# Reshaping a nanobody against a bacterial ABM domain

The target was a bacterial ABM domain-containing protein. Its site combined a helical surface, largely hydrophobic with charged residues at either end, and neighboring β-strands.

Target sequence: MNLPHQPGAYGAQFPDHGRSAADHDKDLPTAVVVAAYYRVHPEDRQSFVDAVIPDVLAARKMPGCIYYAFAADLTDANLFHLVEGWADEAAYERHEQAPSFLAALAHVVKHVRILDRQGIRYEVARQIIDDPRSKVAPA

Starting nanobody: QLQLVESGGGLVQAGGSMRLSCAASGSISKYFMGWHRQAPGKQRELVAAIIREVITYDDSVKGRFTISRDNTKNTVYLQMNSLKVEDTAVYYCARADLTPTRWNFYWGQGTQVTVSS

The predicted pose of the binder on its target:
């Protein structure tokens, strides 16, 4: 996927998709990770996608967002994986109360049959970062 | 345990109005609160839901029904105006605890609404 780091297209080999637009010259520690999946009824797939994209874009701009992405499972087009990374509990909680997140949830509740799901919250004890733009030793 | 108790249902003539109430035994302020309905032989469907400033309605009731809440009384309301025979159903109050790590619905026992022509 070829999205620019700045206005216009850039050919970076490892684009910043899924990562926050915050200053990435800083390695912000992640305190909270959430991993979830949603299996949706095939007829409701596009409705789900349309509902969550605005929330993904808004979440990536929020202070304290380290990572936020939905991805379709390669083996099941109706299975979606969500991964979130937050710098602290307060940042995570602000997103759960954000109008963009609540609007996406309201749309999903109204229009999308969720056939299966699970979500897990992880408290990060230690992280090791492999960032090719960094010259420092891993933490 | 959370308890949801609906009231206010009954018989009403087409074109009439009715207000349903749902009293919760616990706080509702951080949750999706909603009204669903189930007509005989049909699947339960969402009618209206509210969380903070976000409100959604089924298209068939938009402009006729209004959902509201009183967080100090832990109570959710459904004001139903311009009632039609097709609004006849059992109406259920629900609290939905919806985050990526929680996905729970809690239901009341329902209240019957019958609209006569």
């Amino acid at each position: 996927m070829n999205l620019p780091h700045q206005p216009g297209a850039y050919g970076a080999q490892f684009p910043d998709h899924g990562r926050s637009a915050a200053d990435h010259d800083k390695d912000l520690p992640t305190a909270v990770v959430v991993a979830a999946y949603y299996r949706v009824h095939p007829e409701d797939r596009q409705s789900f996608v349309d509902a969550v994209i605005p929330d993904v874009l808004a979440a990536r701009k929020m202070p304290g967002c380290i990572y936020y992405a939905f991805a379709a499972d390669l083996t099941d087009a109706n299975l979606f994986h969500l991964v979130e990374g937050w710098a602290d509990e307060a940042a995570y909680e602000r997103h759960e109360q954000a109008p963009s997140f609540l609007a996406a949830l309201a749309h999903v509740v109204k229009h999308v049959r969720i056939l299966d799901r699970q979500g897990i919250r992880y408290e990060v004890a230690r992280q090791i970062i492999d960032d090719p733009r960094s010259k420092v030793a891993p933490a | 345990q959370l308890q949801l108790v609906e009231s206010g249902g009954g018989l009403v003539q087409a074109g009439g109005s009715m207000r349903l109430s749902c009293a919760a035994s616990g706080s509702i302020s951080k949750y999706f609160m909603g009204w669903h309905r189930q007509a005989p032989g049909k699947q339960r469907e969402l009618v209206a839901a509210i969380i903070r400033e976000v409100i959604t309605y089924d298209d068939s009731v938009k402009g006729r029904f209004t959902i509201s809440r009183d967080n100090t009384k832990n109570t959710v309301y459904l004001q139903m105006n311009s009632l039609k025979v097709e609004d006849t159903a059992v109406y259920y109050c629900a609290r939905a605890d919806l985050t990526p790590t929680r996905w729970n619905f809690y239901w009341g026992q329902g209240t019957q609404v019958t609209v006569s022509s």

Nothing here was measured: the structures were predicted, and each effect on binding was a computational judgment of the interface. Numbering runs sequentially along each chain, not by an antibody scheme.

Initially, the binder's CDR1 and CDR2 lay against target helix residues L102, L105 and A106. In CDR3, P100 and T101 reached the strands, while W103 touched target Y38, L105 and R117.

## R52→K + W103→F

The mutant R52→K + W103→F ranked worse than the starting design. Lysine still touched target Q97 but lacked arginine's hydrogen bond to it and its contact with L102. The smaller ring at 103 kept target R117 and lost Y38 and L105. Either loss could have mattered.

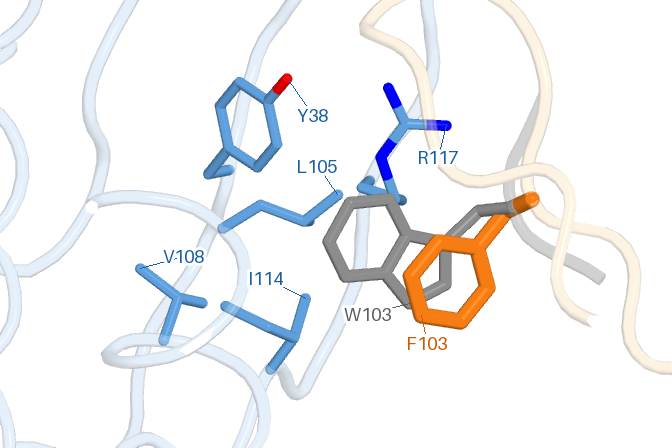
W103→F near target Y38, L105 and R117, with the old side chain gray, the new one orange and target residues blue. Here and below, any dashes link polar atoms that lie close in one sampled model; the description keeps to bonds found in a majority of the models.

## P100→F + T101→Q

With P100→F + T101→Q, the modelled interaction got weaker. Phenylalanine added target V34, Y38 and E84 and a backbone hydrogen bond with G119, but glutamine gave up threonine's packing against target V34, I120 and R121. The loss on the strands may have outweighed the gain.

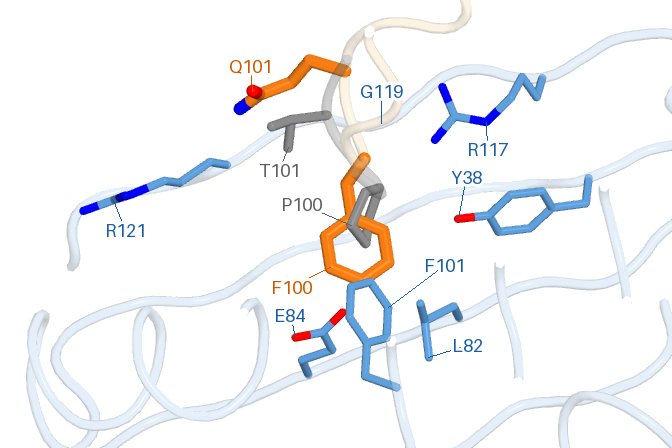
P100→F + T101→Q among target Y38, L82, G119 and R121.

## R52→A + T56→E + W103→P

R52→A + T56→E + W103→P was predicted to diminish binding sharply. The nanobody could not be placed reliably, leaving no new contacts to interpret. Removing two large contacting side chains and constraining the CDR3 backbone with proline were both plausible causes.

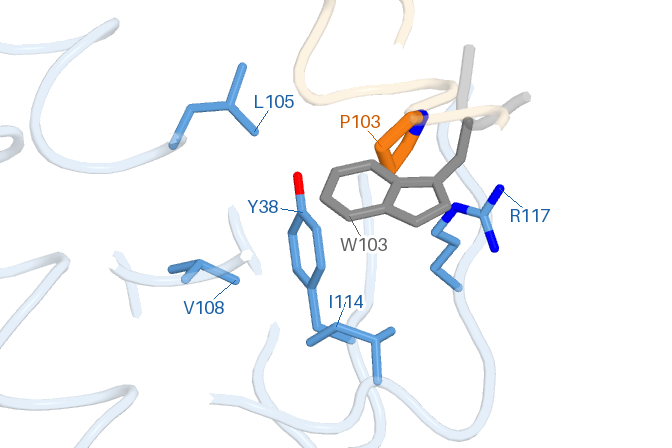
W103→P with target Y38, L105 and R117.

## V54→Y + R102→S

V54→Y + R102→S left the ranking essentially unchanged, so the starting design remained the incumbent. Tyrosine extended the contact from target L102 to A103 and A106, while serine, like arginine before it, only grazed target R117. Covering more helix brought no evident net benefit.

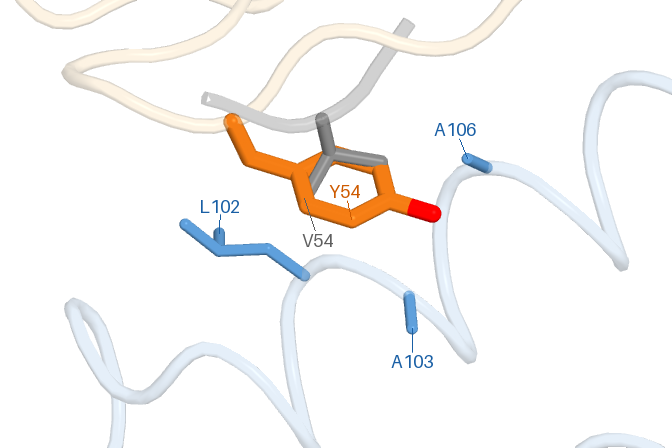
V54→Y beside target L102, A103 and A106.

## T99→V + W103→L

The pair T99→V + W103→L ranked far worse and gave no trustworthy pose. Threonine had rested against target E96, and tryptophan had spanned helix and strand. Leucine may have been too small for that span, or valine too nonpolar beside a carboxylate.

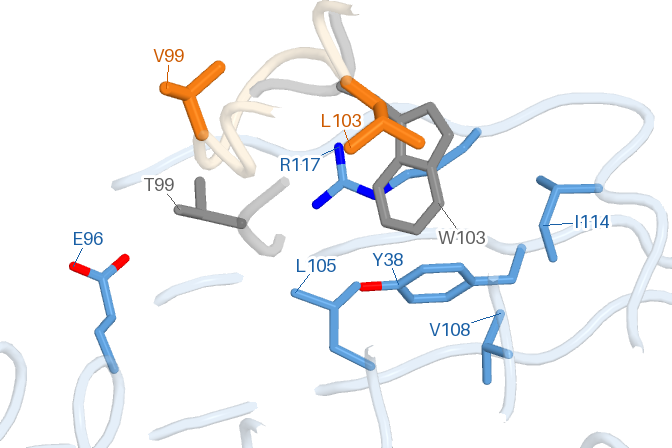
T99→V + W103→L with target Y38, E96, L105 and R117.

## T56→I + F105→W

T56→I + F105→W strengthened the modelled interaction and became the incumbent. Where threonine had scarcely reached target K110, isoleucine lay against both A106 and K110. Tryptophan met target V109, whereas phenylalanine had made no consistent contact. Both added nonpolar surface against the helix, so either could have supplied the gain.

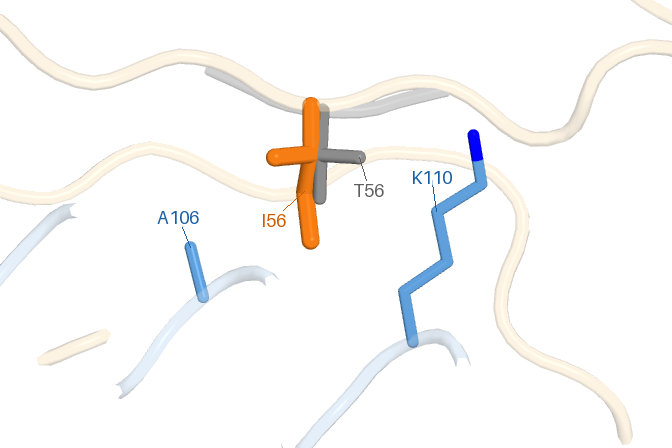
T56→I beside target A106 and K110.

## I51→V + R52→G + T99→S

I51→V + R52→G + T99→S was predicted to boost binding, and all three substitutions were carried forward. Valine kept target L102, glycine surrendered the hydrogen bond to target Q97, and serine exchanged packing against target E96 for a backbone hydrogen bond to R117. Smaller side chains perhaps let the loops settle more comfortably.

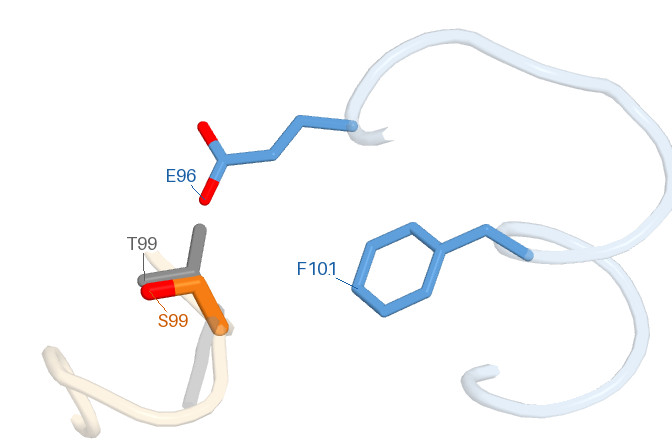
T99→S near target E96 and F101.

## K30→H + S99→Y

Against this new incumbent, K30→H + S99→Y ranked far worse. Histidine preserved the contact with target Q97. Tyrosine touched target E96 and F101 but lost the backbone hydrogen bond to R117. Binder P100 also lost target F101, and binder W103 lost L105 and I114, suggesting that the bulky ring displaced its neighbors.

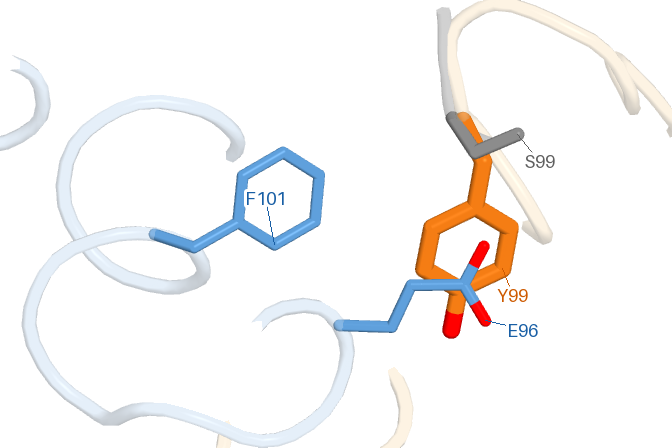
S99→Y near target E96 and F101.

## L98→M + T101→L

After L98→M + T101→L, the modelled interaction was much weaker. Methionine retained target L105 and added V109, but leucine at 101 lost target G119. The incumbent's salt bridge between binder R102 and target E96 also disappeared. Longer side chains may have unseated the loop.

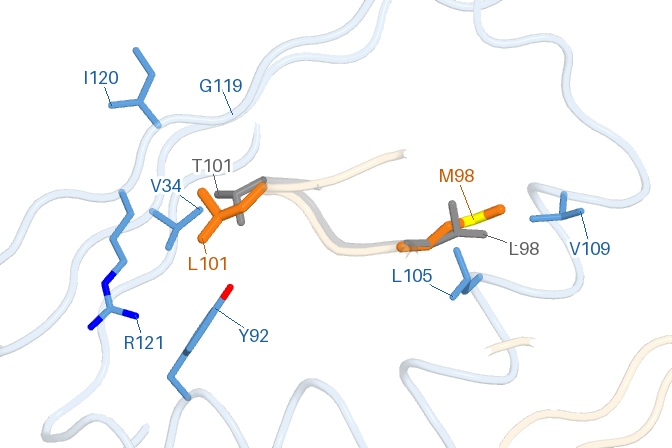
L98→M + T101→L among target V34, L105, V109 and G119.

## I56→T + L98→V + R102→S

I56→T + L98→V + R102→S greatly diminished predicted binding. Threonine lost the packing against target A106 and K110, valine kept target L105, and serine could not replace the salt bridge to target E96. R102→S had been tolerated alongside V54→Y, when there was no bridge to lose, so its cost may have depended on context.

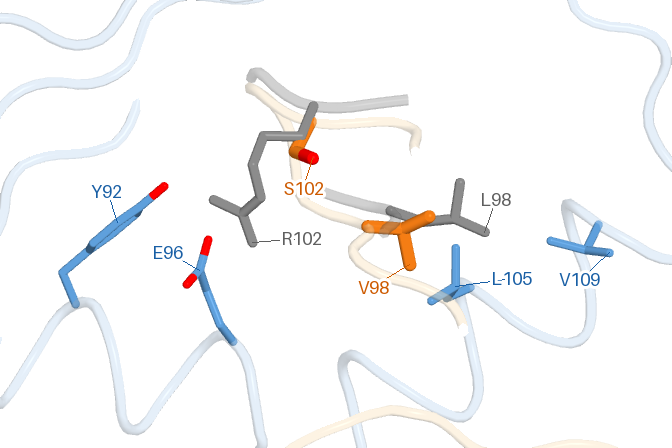
L98→V + R102→S with target E96, L105 and V109.

## A96→G + T101→V

The mutant A96→G + T101→V ranked better and took over as incumbent. Binder position 96 made no stable target contact in either form. Valine kept threonine's partners, target V34, G119, I120 and R121, and binder W103 gained target V109. Replacing a hydroxyl with a methyl probably suited this largely nonpolar patch, although glycine could also have helped by relaxing the loop.

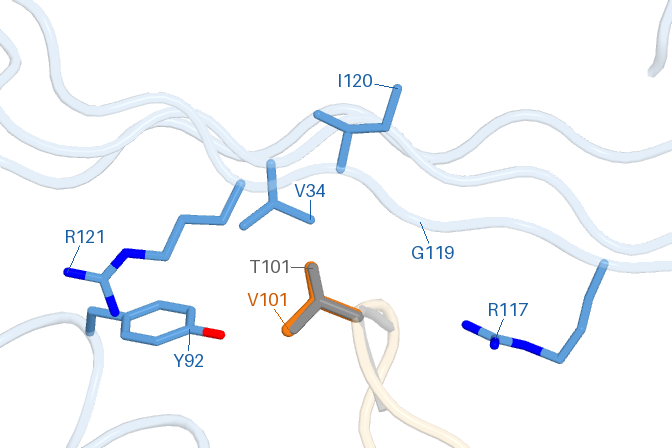
T101→V against target V34, G119, I120 and R121.

## G52→K + I56→Q + L98→Y

G52→K + I56→Q + L98→Y made the modelled interaction far weaker. Lysine reached target Q97 and L102, glutamine kept A106 and K110, and tyrosine added V109 to L105. At target K110, binder Y57 lost its backbone hydrogen bond while binder D58 gained a salt bridge. Crowding was possible, but these contacts did not explain so large a drop.

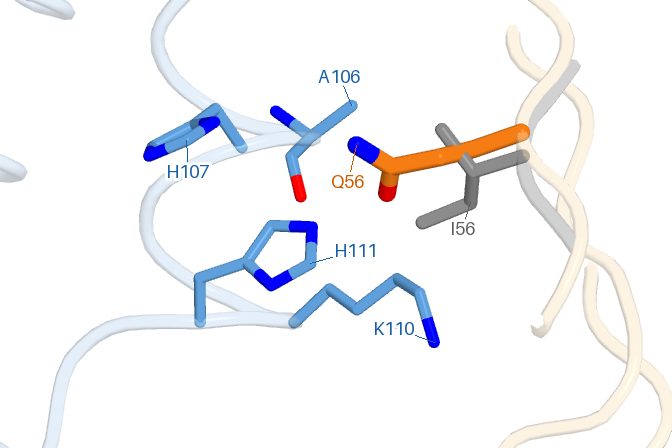
I56→Q near target A106, H107, K110 and H111.

## R102→Y + W103→A

R102→Y + W103→A ranked much worse, and the pose shifted. Tyrosine met target Y38, F101 and L105, but the salt bridge to E96 was gone. Alanine made a backbone hydrogen bond to target R117 without tryptophan's packing against L105, V109 and I114. An aromatic ring one position earlier apparently could not compensate.

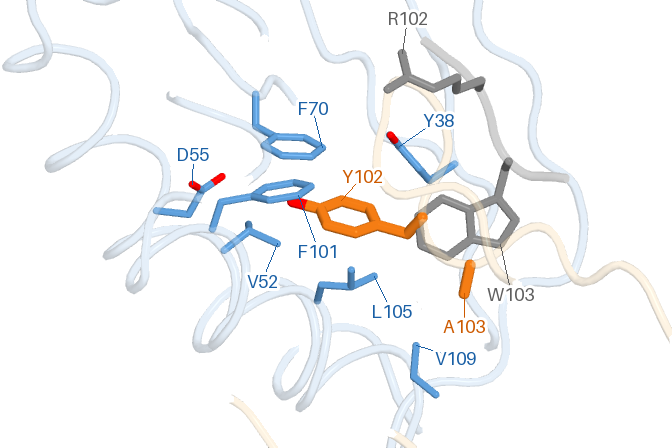
R102→Y + W103→A near target Y38, F101 and L105, with the old binder laid onto the new pose.

## K30→V + V54→I + P100→G

With K30→V + V54→I + P100→G, predicted binding diminished. Valine nearly lost target Q97, while isoleucine kept L102 and A103. Glycine made backbone hydrogen bonds to target E96 and R117 but lacked proline's packing against L82 and F101. Binder V101 lost some strand contacts and R102 its salt bridge, consistent with a loosened loop.

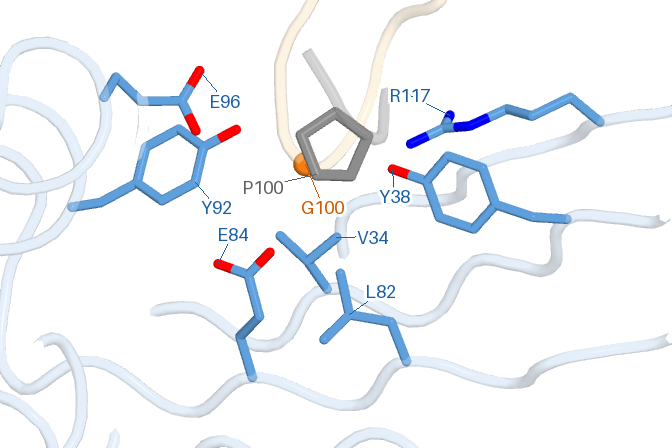
P100→G among target L82, E96 and R117.

## G52→L + P100→V

The combination G52→L + P100→V ranked far below the incumbent. Leucine touched target Q97 and L102, and valine kept proline's partners while adding target V34, so the contacts offered no explanation. Glycine's backbone freedom or proline's rigidity may have mattered more than extra packing.

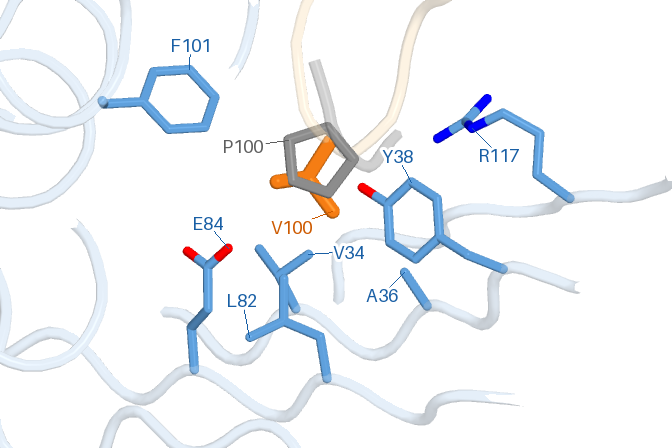
P100→V among target V34, L82, F101 and R117.

## I56→E + R102→K

I56→E + R102→K ranked level with the incumbent and was not adopted. Glutamate lost target A106 but formed a salt bridge with K110, while lysine lost arginine's bridge to target E96. One ion pair may have offset the other.

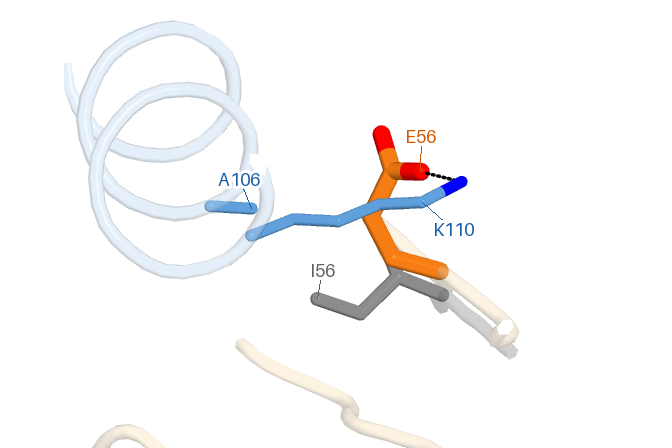
I56→E beside target A106 and K110.

## The resulting design and what the target wants

The best design carried I51→V + R52→G + T56→I + A96→G + T99→S + T101→V + F105→W. It ranked far better than the start, with a confidently predicted interface.

Final sequence: QLQLVESGGGLVQAGGSMRLSCAASGSISKYFMGWHRQAPGKQRELVAAIVGEVIIYDDSVKGRFTISRDNTKNTVYLQMNSLKVEDTAVYYCARGDLSPVRWNWYWGQGTQVTVSS

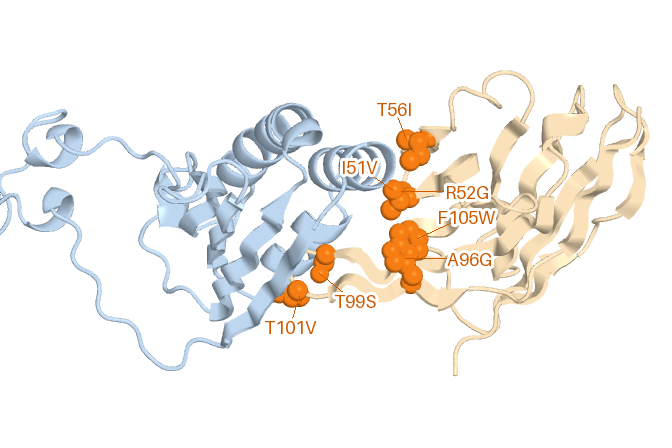
The final complex, with the target pale blue, the binder pale orange and side chains that differ from the start as orange spheres.

The predictions favored a CDR3 fitted closely between helix and strands: a small polar S99 bonding to target E96 and R117, a rigid P100 against target L82 and F101, and a compact, β-branched V101 on target V34 and G119 to R121. Binder R102 paired with target E96, and the broad ring of W103 covered target L105, V109, I114 and R117.

Along the helix, they favored hydrophobic binder residues: V51 and V54 on target L102, L98 on L105, and F32, I56 and W105 around A106 and V109. Target K110 took a backbone hydrogen bond from binder Y57 and a salt bridge from D59. Tyrosine at binder 54 and glutamate at 56 were tolerated in the pairs tried.

Because substitutions always came in groups, preferences at single positions remain inferences. With that caution, the predictions argued against replacing binder W103 or P100, restoring bulk at 52, or putting longer side chains at 98, 99 and 101. Several such mutants gained contacts yet ranked worse, so preserving the fit of the loops appeared to matter more than touching more of the target.